# Reading a nanobody's interface with a DNA repair methyltransferase

A lone tryptophan lies among the helices and loops that form this site on the target, a bacterial methylated-DNA--[protein]-cysteine S-methyltransferase. The binder is a 118-residue nanobody, numbered sequentially rather than by an antibody scheme.

Target sequence: MNFKEKVIKIVKAIPKGKVLSYGQVASLAGFPRGARHVGGVLMTESEKFKLPWHRVINAQGGLSTYRLGFASLQKRKLQKEGLKFNQKEKIKLKEYTWEPSASFLTKIGFSDEEALKELERQNT

Starting binder: QVQLQESGGGLVQAGGSLRLSCAASGTTFRFFIMGWYRQAPGKERELVAGIMLRGTALYADSVKSRFTISRDNAKNTVYLQMNSLKPEDTAVYYCAALRLSPDQEEYWGQGTQVTVSS

Modelled complex:
């Protein structure tokens, strides 16, 4: 499974009410420095695979299109899913970040040991 | 580098229709999510409609079923068909182009006035 296929699987699986950052998706997909590549995949593949692209945000807990009104659409979608934004238009990542199960991680190509290490890395 | 130009605004009676156009230059249009926004006097800018690369459309609740966004990638143009217009639709309408990324790339048109009289 290549990087694009992993990104699609990961983003598709983000539950309602949860988020990942672009960098977190990239790390789970095996390319930790590939945050911009995640953005590219979302641009080209979200329609085809009906991806919940609104659940992918920046590493500061803010929206990827903060200045544009699409940030207001993304915010409204997340608010409808129960996420709360502070006065700086940010969410608390610790509260809303999805923690994939080890079972899910093995489905996208992690060994059992790699899956546990990845979950620990994300929680620190 | 992307330049956006809106057209098609004007004065219309309530219940009437208008079609806005936004022409893009300076880049390949098909690689951007496109949107229409509006700002009425004394109000905050709000999203009206957005359209993704393959034509999937998103609408504000207030305009759903009355407005239709579309794009013609060959002409680098996005359209907003506005039907059943109401006085509360009176605003300056802006075209915008953006990408999904950890960094934001956004471009705005200068706006076109839509006035709906009762």
């Amino acid at each position: 499974m290549n990087f694009k296929e992993k990104v699609i699987k990961i983003v598709k699986a983000i539950p309602k009410g949860k988020v990942l950052s672009y960098g977190q998706v990239a790390s789970l997909a095996g390319f930790p420095r590939g945050a911009r590549h995640v953005g590219g995949v979302l641009m080209t593949e979200s329609e085809k695979f009906k991806l919940p692209w609104h659940r992918v945000i920046n590493a500061q807990g803010g929206l990827s299109t903060y200045r544009l009104g699409f940030a207001s659409l993304q915010k409204r979608k997340l608010q409808k899913e129960g996420l709360k934004f502070n006065q700086k238009e940010k969410i608390k990542l610790k509260e809303y970040t999805w923690e994939p199960s080890a079972s899910f991680l093995t489905k996208i190509g992690f060994s059992d040991e790699e899956a546990l290490k990845e979950l620990e890395r994300q929680n620190t | 580098q992307v330049q956006l130009q809106e057209s098609g605004g004007g004065l219309v009676q309530a219940g009437g229709s208008l079609r806005l156009s936004c022409a893009a230059s300076g880049t390949t249009f098909r690689f951007f999510i496109m949107g229409w926004y509006r700002q009425a006097p004394g109000k905050e800018r709000e999203l009206v409609a957005g359209i993704m690369l393959r034509g999937t459309a998103l609408y504000a609740d207030s305009v759903k079923s009355r407005f239709t966004i579309s794009r013609d990638n060959a002409k680098n143009t996005v359209y907003l068909q506005m039907n059943s217009l109401k006085p509360e639709d009176t605003a300056v309408y802006y075209c915008a182009a953006l990408r999904l990324s950890p960094d934001q790339e956004e471009y705005w048109g200068q706006g076109t006035q839509v006035t709906v009289s009762s």

Every structure and binding effect here is computed, and none is measured. Each design is compared with the parent sequence, meaning the best design so far, and all replacements are in the binder.

## 1. F31N

How should the F31N design rank against the parent sequence?

Prediction: About level, so the parent stays. In CDR1, phenylalanine and asparagine alike only graze target M43, suggesting that the ring contributes little in this pose.

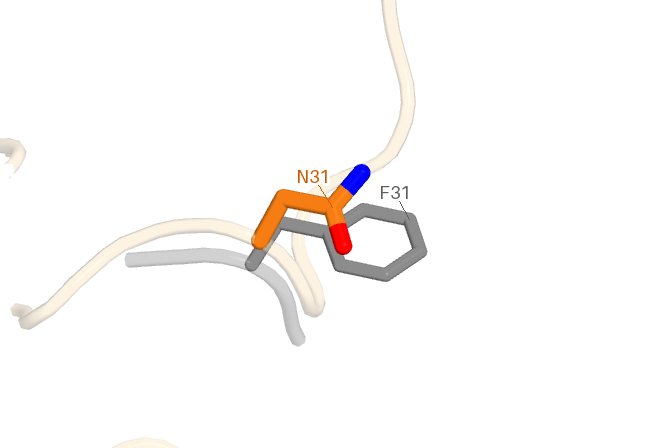
F31N, with the old side chain gray and the new one orange; target residues, blue in other close-ups, are too distant to be drawn. Dashes in these pictures mark polar contacts in a single prediction; the text follows the consensus of the predictions, so the two can differ.

## 2. L100Y

I'm considering ordering the L100Y design. Should it bind better or worse than the parent?

Prediction: Far worse. The CDR3 leucine rests against target L42, M43 and W53, whereas the tyrosine design has no reliable pose. The larger ring may not fit this hydrophobic patch as the loop currently sits. Leucine stays.

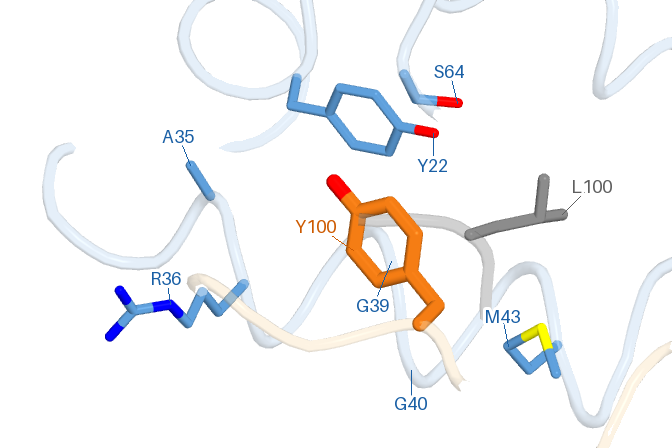
L100Y laid onto the parent's pose, near target Y22, G39 and M43.

## 3. L100I

How is the L100I design expected to bind compared with the parent?

Prediction: Much as the parent does, and it is not adopted. Isoleucine keeps leucine's contacts with target L42, M43 and W53 and adds Y22. Binder R99 and Q104 lose some packing, which may offset that gain.

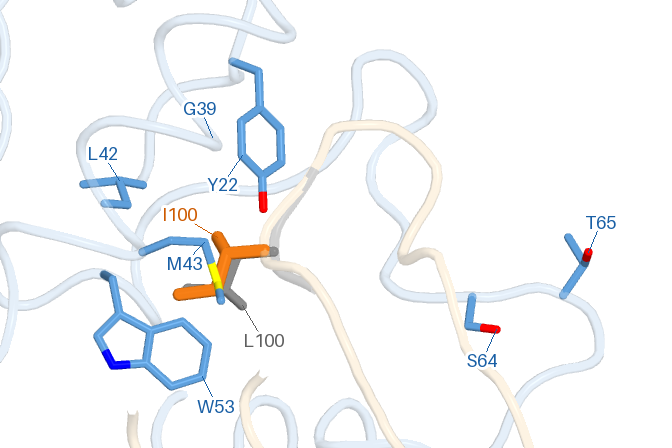
L100I among target Y22, L42, M43 and W53.

## 4. P102E

Where should P102E rank relative to the parent?

Prediction: Below it, so proline stays. This CDR3 residue lies against target Y22, A35 and R36; with glutamate, the binder cannot be placed confidently. A flexible, charged side chain probably substitutes poorly for a compact ring that restrains the loop.

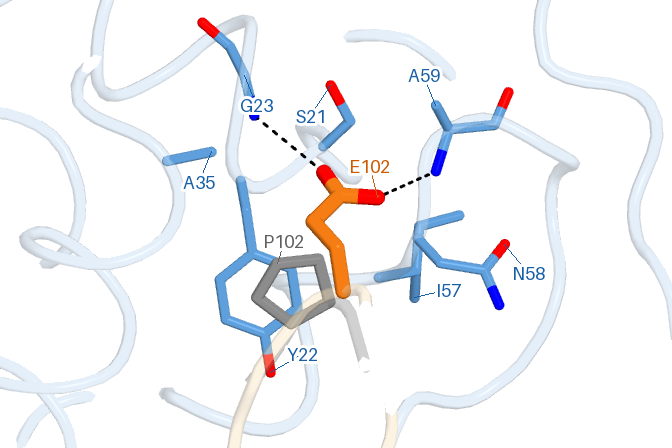
P102E near target Y22, A35 and N58.

## 5. F32L, L98I and P102Y

If I order F32L, L98I and P102Y together, should I expect better or worse binding?

Prediction: Far worse, and all are discarded. In the parent, binder F32 skims target M43, binder L98 meets target L68 and F70, and binder P102 meets target Y22, A35 and R36. No dependable pose emerges. Losing proline again is a plausible cause, but the other replacements may contribute.

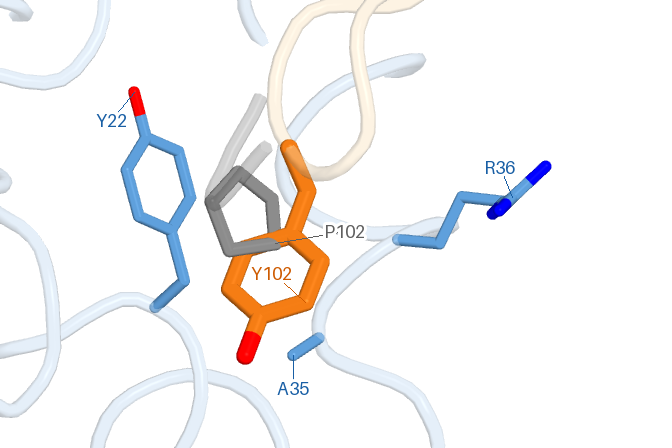
P102Y beside target Y22, A35 and R36.

## 6. R54I

How does the modelled binding of R54I compare with the parent's?

Prediction: It is much weaker, so arginine remains. In CDR2, R54 leans on target E47 and hydrogen-bonds to it through its backbone. Beta-branched isoleucine might distort this turn, although its pose is too uncertain to tell.

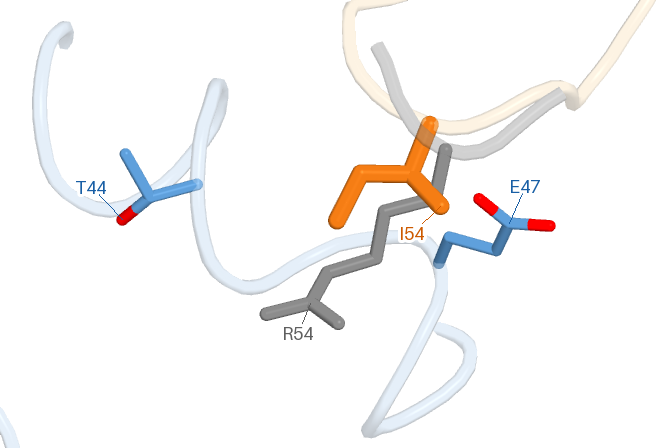
R54I near target T44 and E47.

## 7. I33L, G50S and S101G

How should a design with I33L, G50S and S101G rank?

Prediction: Above the parent, which it replaces. Leucine 33 preserves isoleucine's packing against target M43 and F70. Where glycine 50 only brushed target F70, serine packs against it and hydrogen-bonds to the target's L68 backbone. Glycine 101 turns glancing contacts into a backbone hydrogen bond with target S64. The new bonds may help, but no replacement is tested alone.

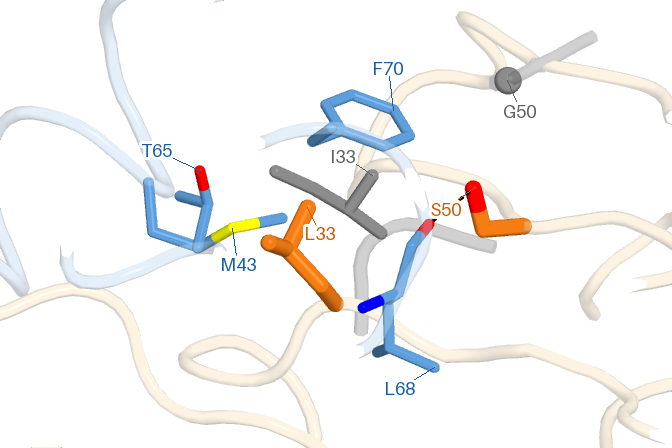
I33L and G50S with target M43, T65, L68 and F70.

## 8. L100Y

Suppose I order L100Y on this parent. Should binding be better or worse?

Prediction: Better, and this becomes the parent sequence. Tyrosine retains leucine's current contacts with target G39, L42, M43 and T65 and also reaches W53. The same replacement fares badly in design 2, so the intervening changes presumably make room for the ring, perhaps through the flexibility of binder G101.

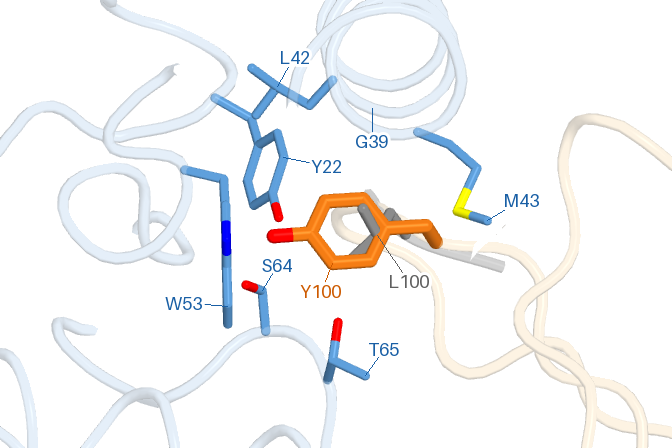
L100Y among target G39, L42, M43, W53 and T65.

## 9. F31S, L58Y and Q104L

How should F31S, L58Y and Q104L together affect computed binding?

Prediction: It weakens greatly, and the parent stays. Binder F31 now rests on target G40 and T44, and binder L58 on target G69, F70 and L73, while binder Q104 hardly engages. The design lacks a trustworthy pose; lost packing at 31 or crowding at 58 could be responsible.

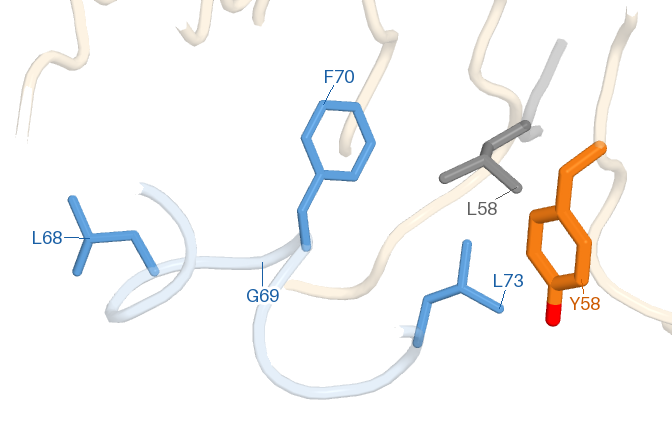
L58Y near target G69, F70 and L73.

## 10. R30K

Where should R30K stand against the parent?

Prediction: Roughly level, so arginine stays. Both long, positive side chains reach from CDR1 to lie against target T44, which probably makes them interchangeable here.

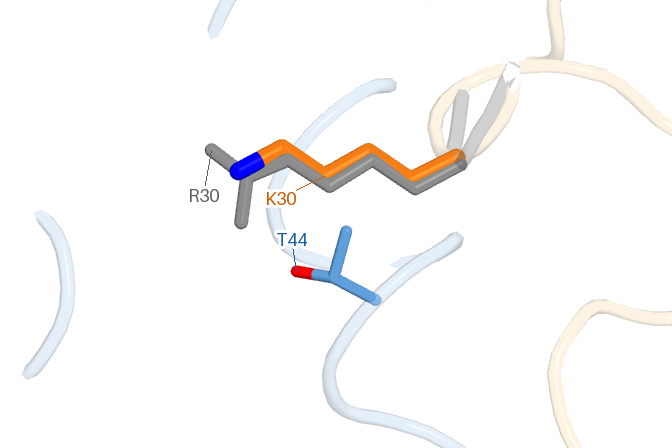
R30K beside target T44.

## 11. L98M, Y100F and D103G

I'm weighing an order for L98M, Y100F and D103G. Is binding expected to rise or fall?

Prediction: It rises, and all three carry forward. Methionine 98 meets target R67 and L68, where leucine met T65 and R67. Phenylalanine 100 keeps target L42, M43 and W53, trading G39 and T65 for Y66. Glycine 103 gives up a salt bridge to target R36. Binder G101 and Q104 gain hydrogen bonds to target T65 and R67 respectively, suggesting that CDR3 as a whole settles more favorably.

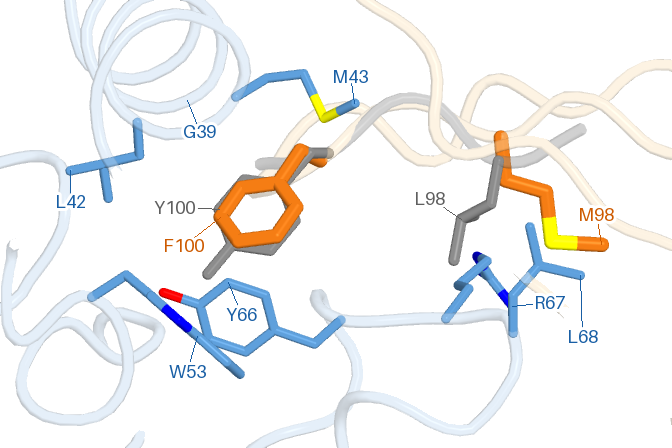
Y100F and L98M with target M43, W53, Y66, R67 and L68.

## 12. R54F, Q104L and E105D

How should a design with R54F, Q104L and E105D bind compared with the parent?

Prediction: About equally, so the parent stays. Phenylalanine 54 loses arginine's hydrogen bond to target T44 but keeps the backbone bond to E47. Given design 6, backbone geometry may matter more here than charge. Leucine 104 loses the bond to target R67, while aspartate 105 preserves the salt bridge to target R36.

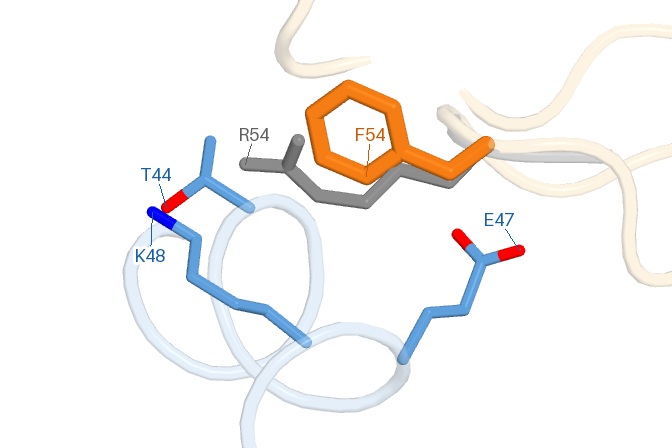
R54F near target T44, E47 and K48.

## 13. F32P, L58P and R99I

How should F32P, L58P and R99I together rank?

Prediction: Far below the parent, and none is kept. Beforehand, binder F32 grazes target M43, binder L58 contacts target G69 and F70, and binder R99 sits near the like-charged target R36. Afterwards, no pose is convincing. The prolines may disrupt the nanobody's backbone, outweighing any relief of repulsion.

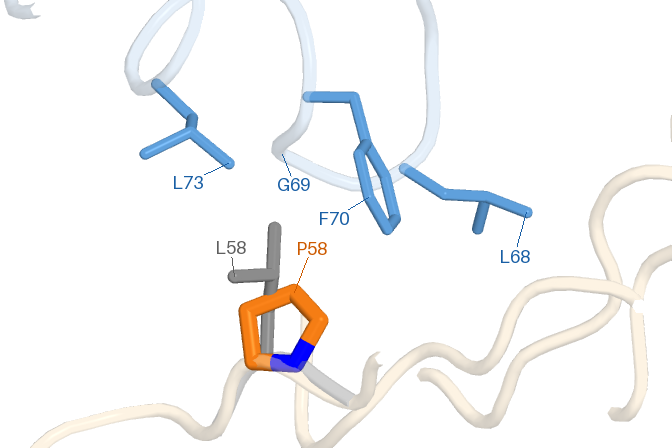
L58P laid onto the parent's pose, near target G69, F70 and L73.

## 14. L33Y, G35E and F100H

Should I expect better or worse binding if I order L33Y, G35E and F100H?

Prediction: Far worse, so the parent stays. Tyrosine 33 still contacts target M43 and F70, and position 35 remains marginal. Histidine 100 keeps most of phenylalanine's contacts and hydrogen-bonds to target Y22 and S64. However, binder S50 and G101 lose their bonds to the target's backbone. Those losses, or burying polar groups, may explain the drop.

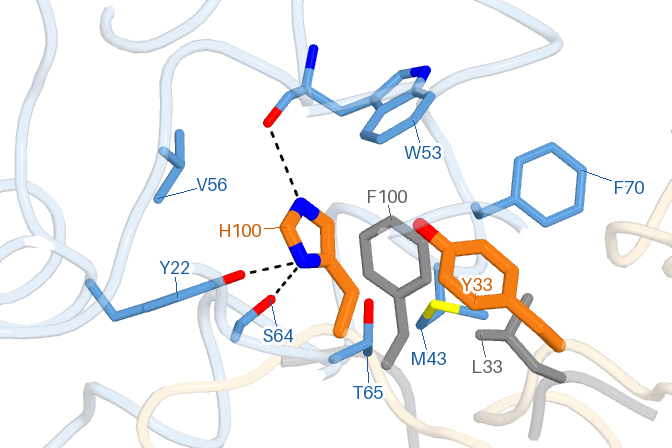
F100H and L33Y with target Y22, M43, W53, S64 and F70.

## 15. F100Y

How does F100Y compare with the parent in modelled binding?

Prediction: It binds about as well, so phenylalanine stays. Tyrosine keeps target L42, M43 and Y66 and exchanges W53 for G39. The tie suggests that removing the hydroxyl does not by itself explain design 11's gain.

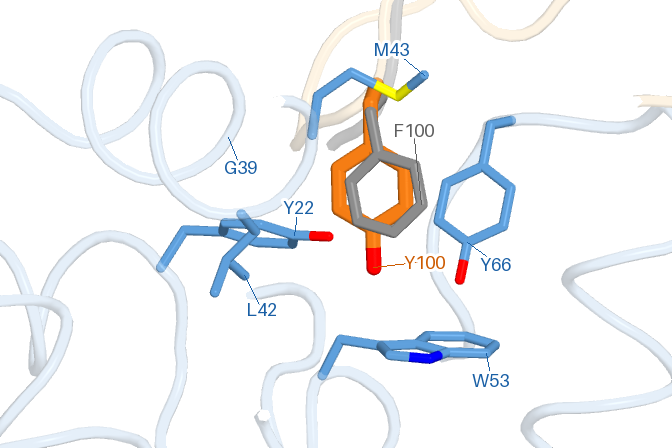
F100Y among target G39, L42, M43, W53 and Y66.

## What this target wants

The best is design 11, which carries I33L, G50S, L98M, L100F, S101G and D103G. It is predicted to bind far better than the starting binder, with a confidently modelled interface.

Final sequence: QVQLQESGGGLVQAGGSLRLSCAASGTTFRFFLMGWYRQAPGKERELVASIMLRGTALYADSVKSRFTISRDNAKNTVYLQMNSLKPEDTAVYYCAAMRFGPGQEEYWGQGTQVTVSS

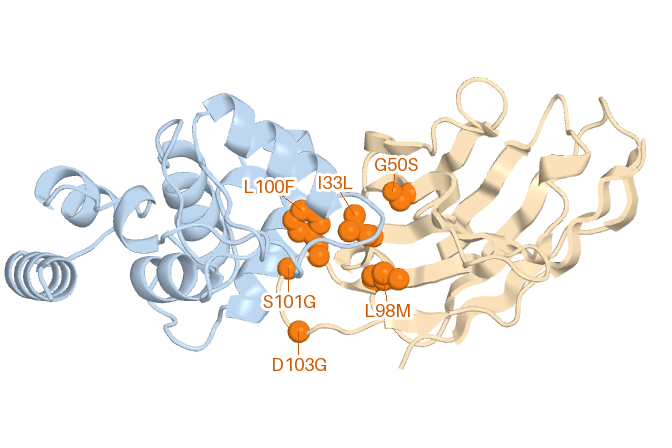
The final complex, with the target pale blue, the binder pale orange and side chains that differ from the start as orange spheres.

The predictions favor phenylalanine or tyrosine at binder position 100, against the hydrophobic patch around target L42, M43 and W53. That preference appears only once binder L33, S50 and G101 are present. In the best design, the latter two hydrogen-bond to the backbone of the target's T65–L68 loop, while binder L33, L58 and M98 supply nonpolar packing.

They also favor proline at binder 102 and a CDR2 turn, positions 53–56, whose backbone hydrogen-bonds to target E47. Arginine or phenylalanine serves at binder 54, and either acidic residue at binder 105 pairs with target R36.

The predictions argue against isoleucine at binder 54 and glutamate at 102. More tentatively, because these changes appear only in combinations, they discourage replacing binder L58, adding prolines, or bringing polar groups into positions 33, 35 and 100 together.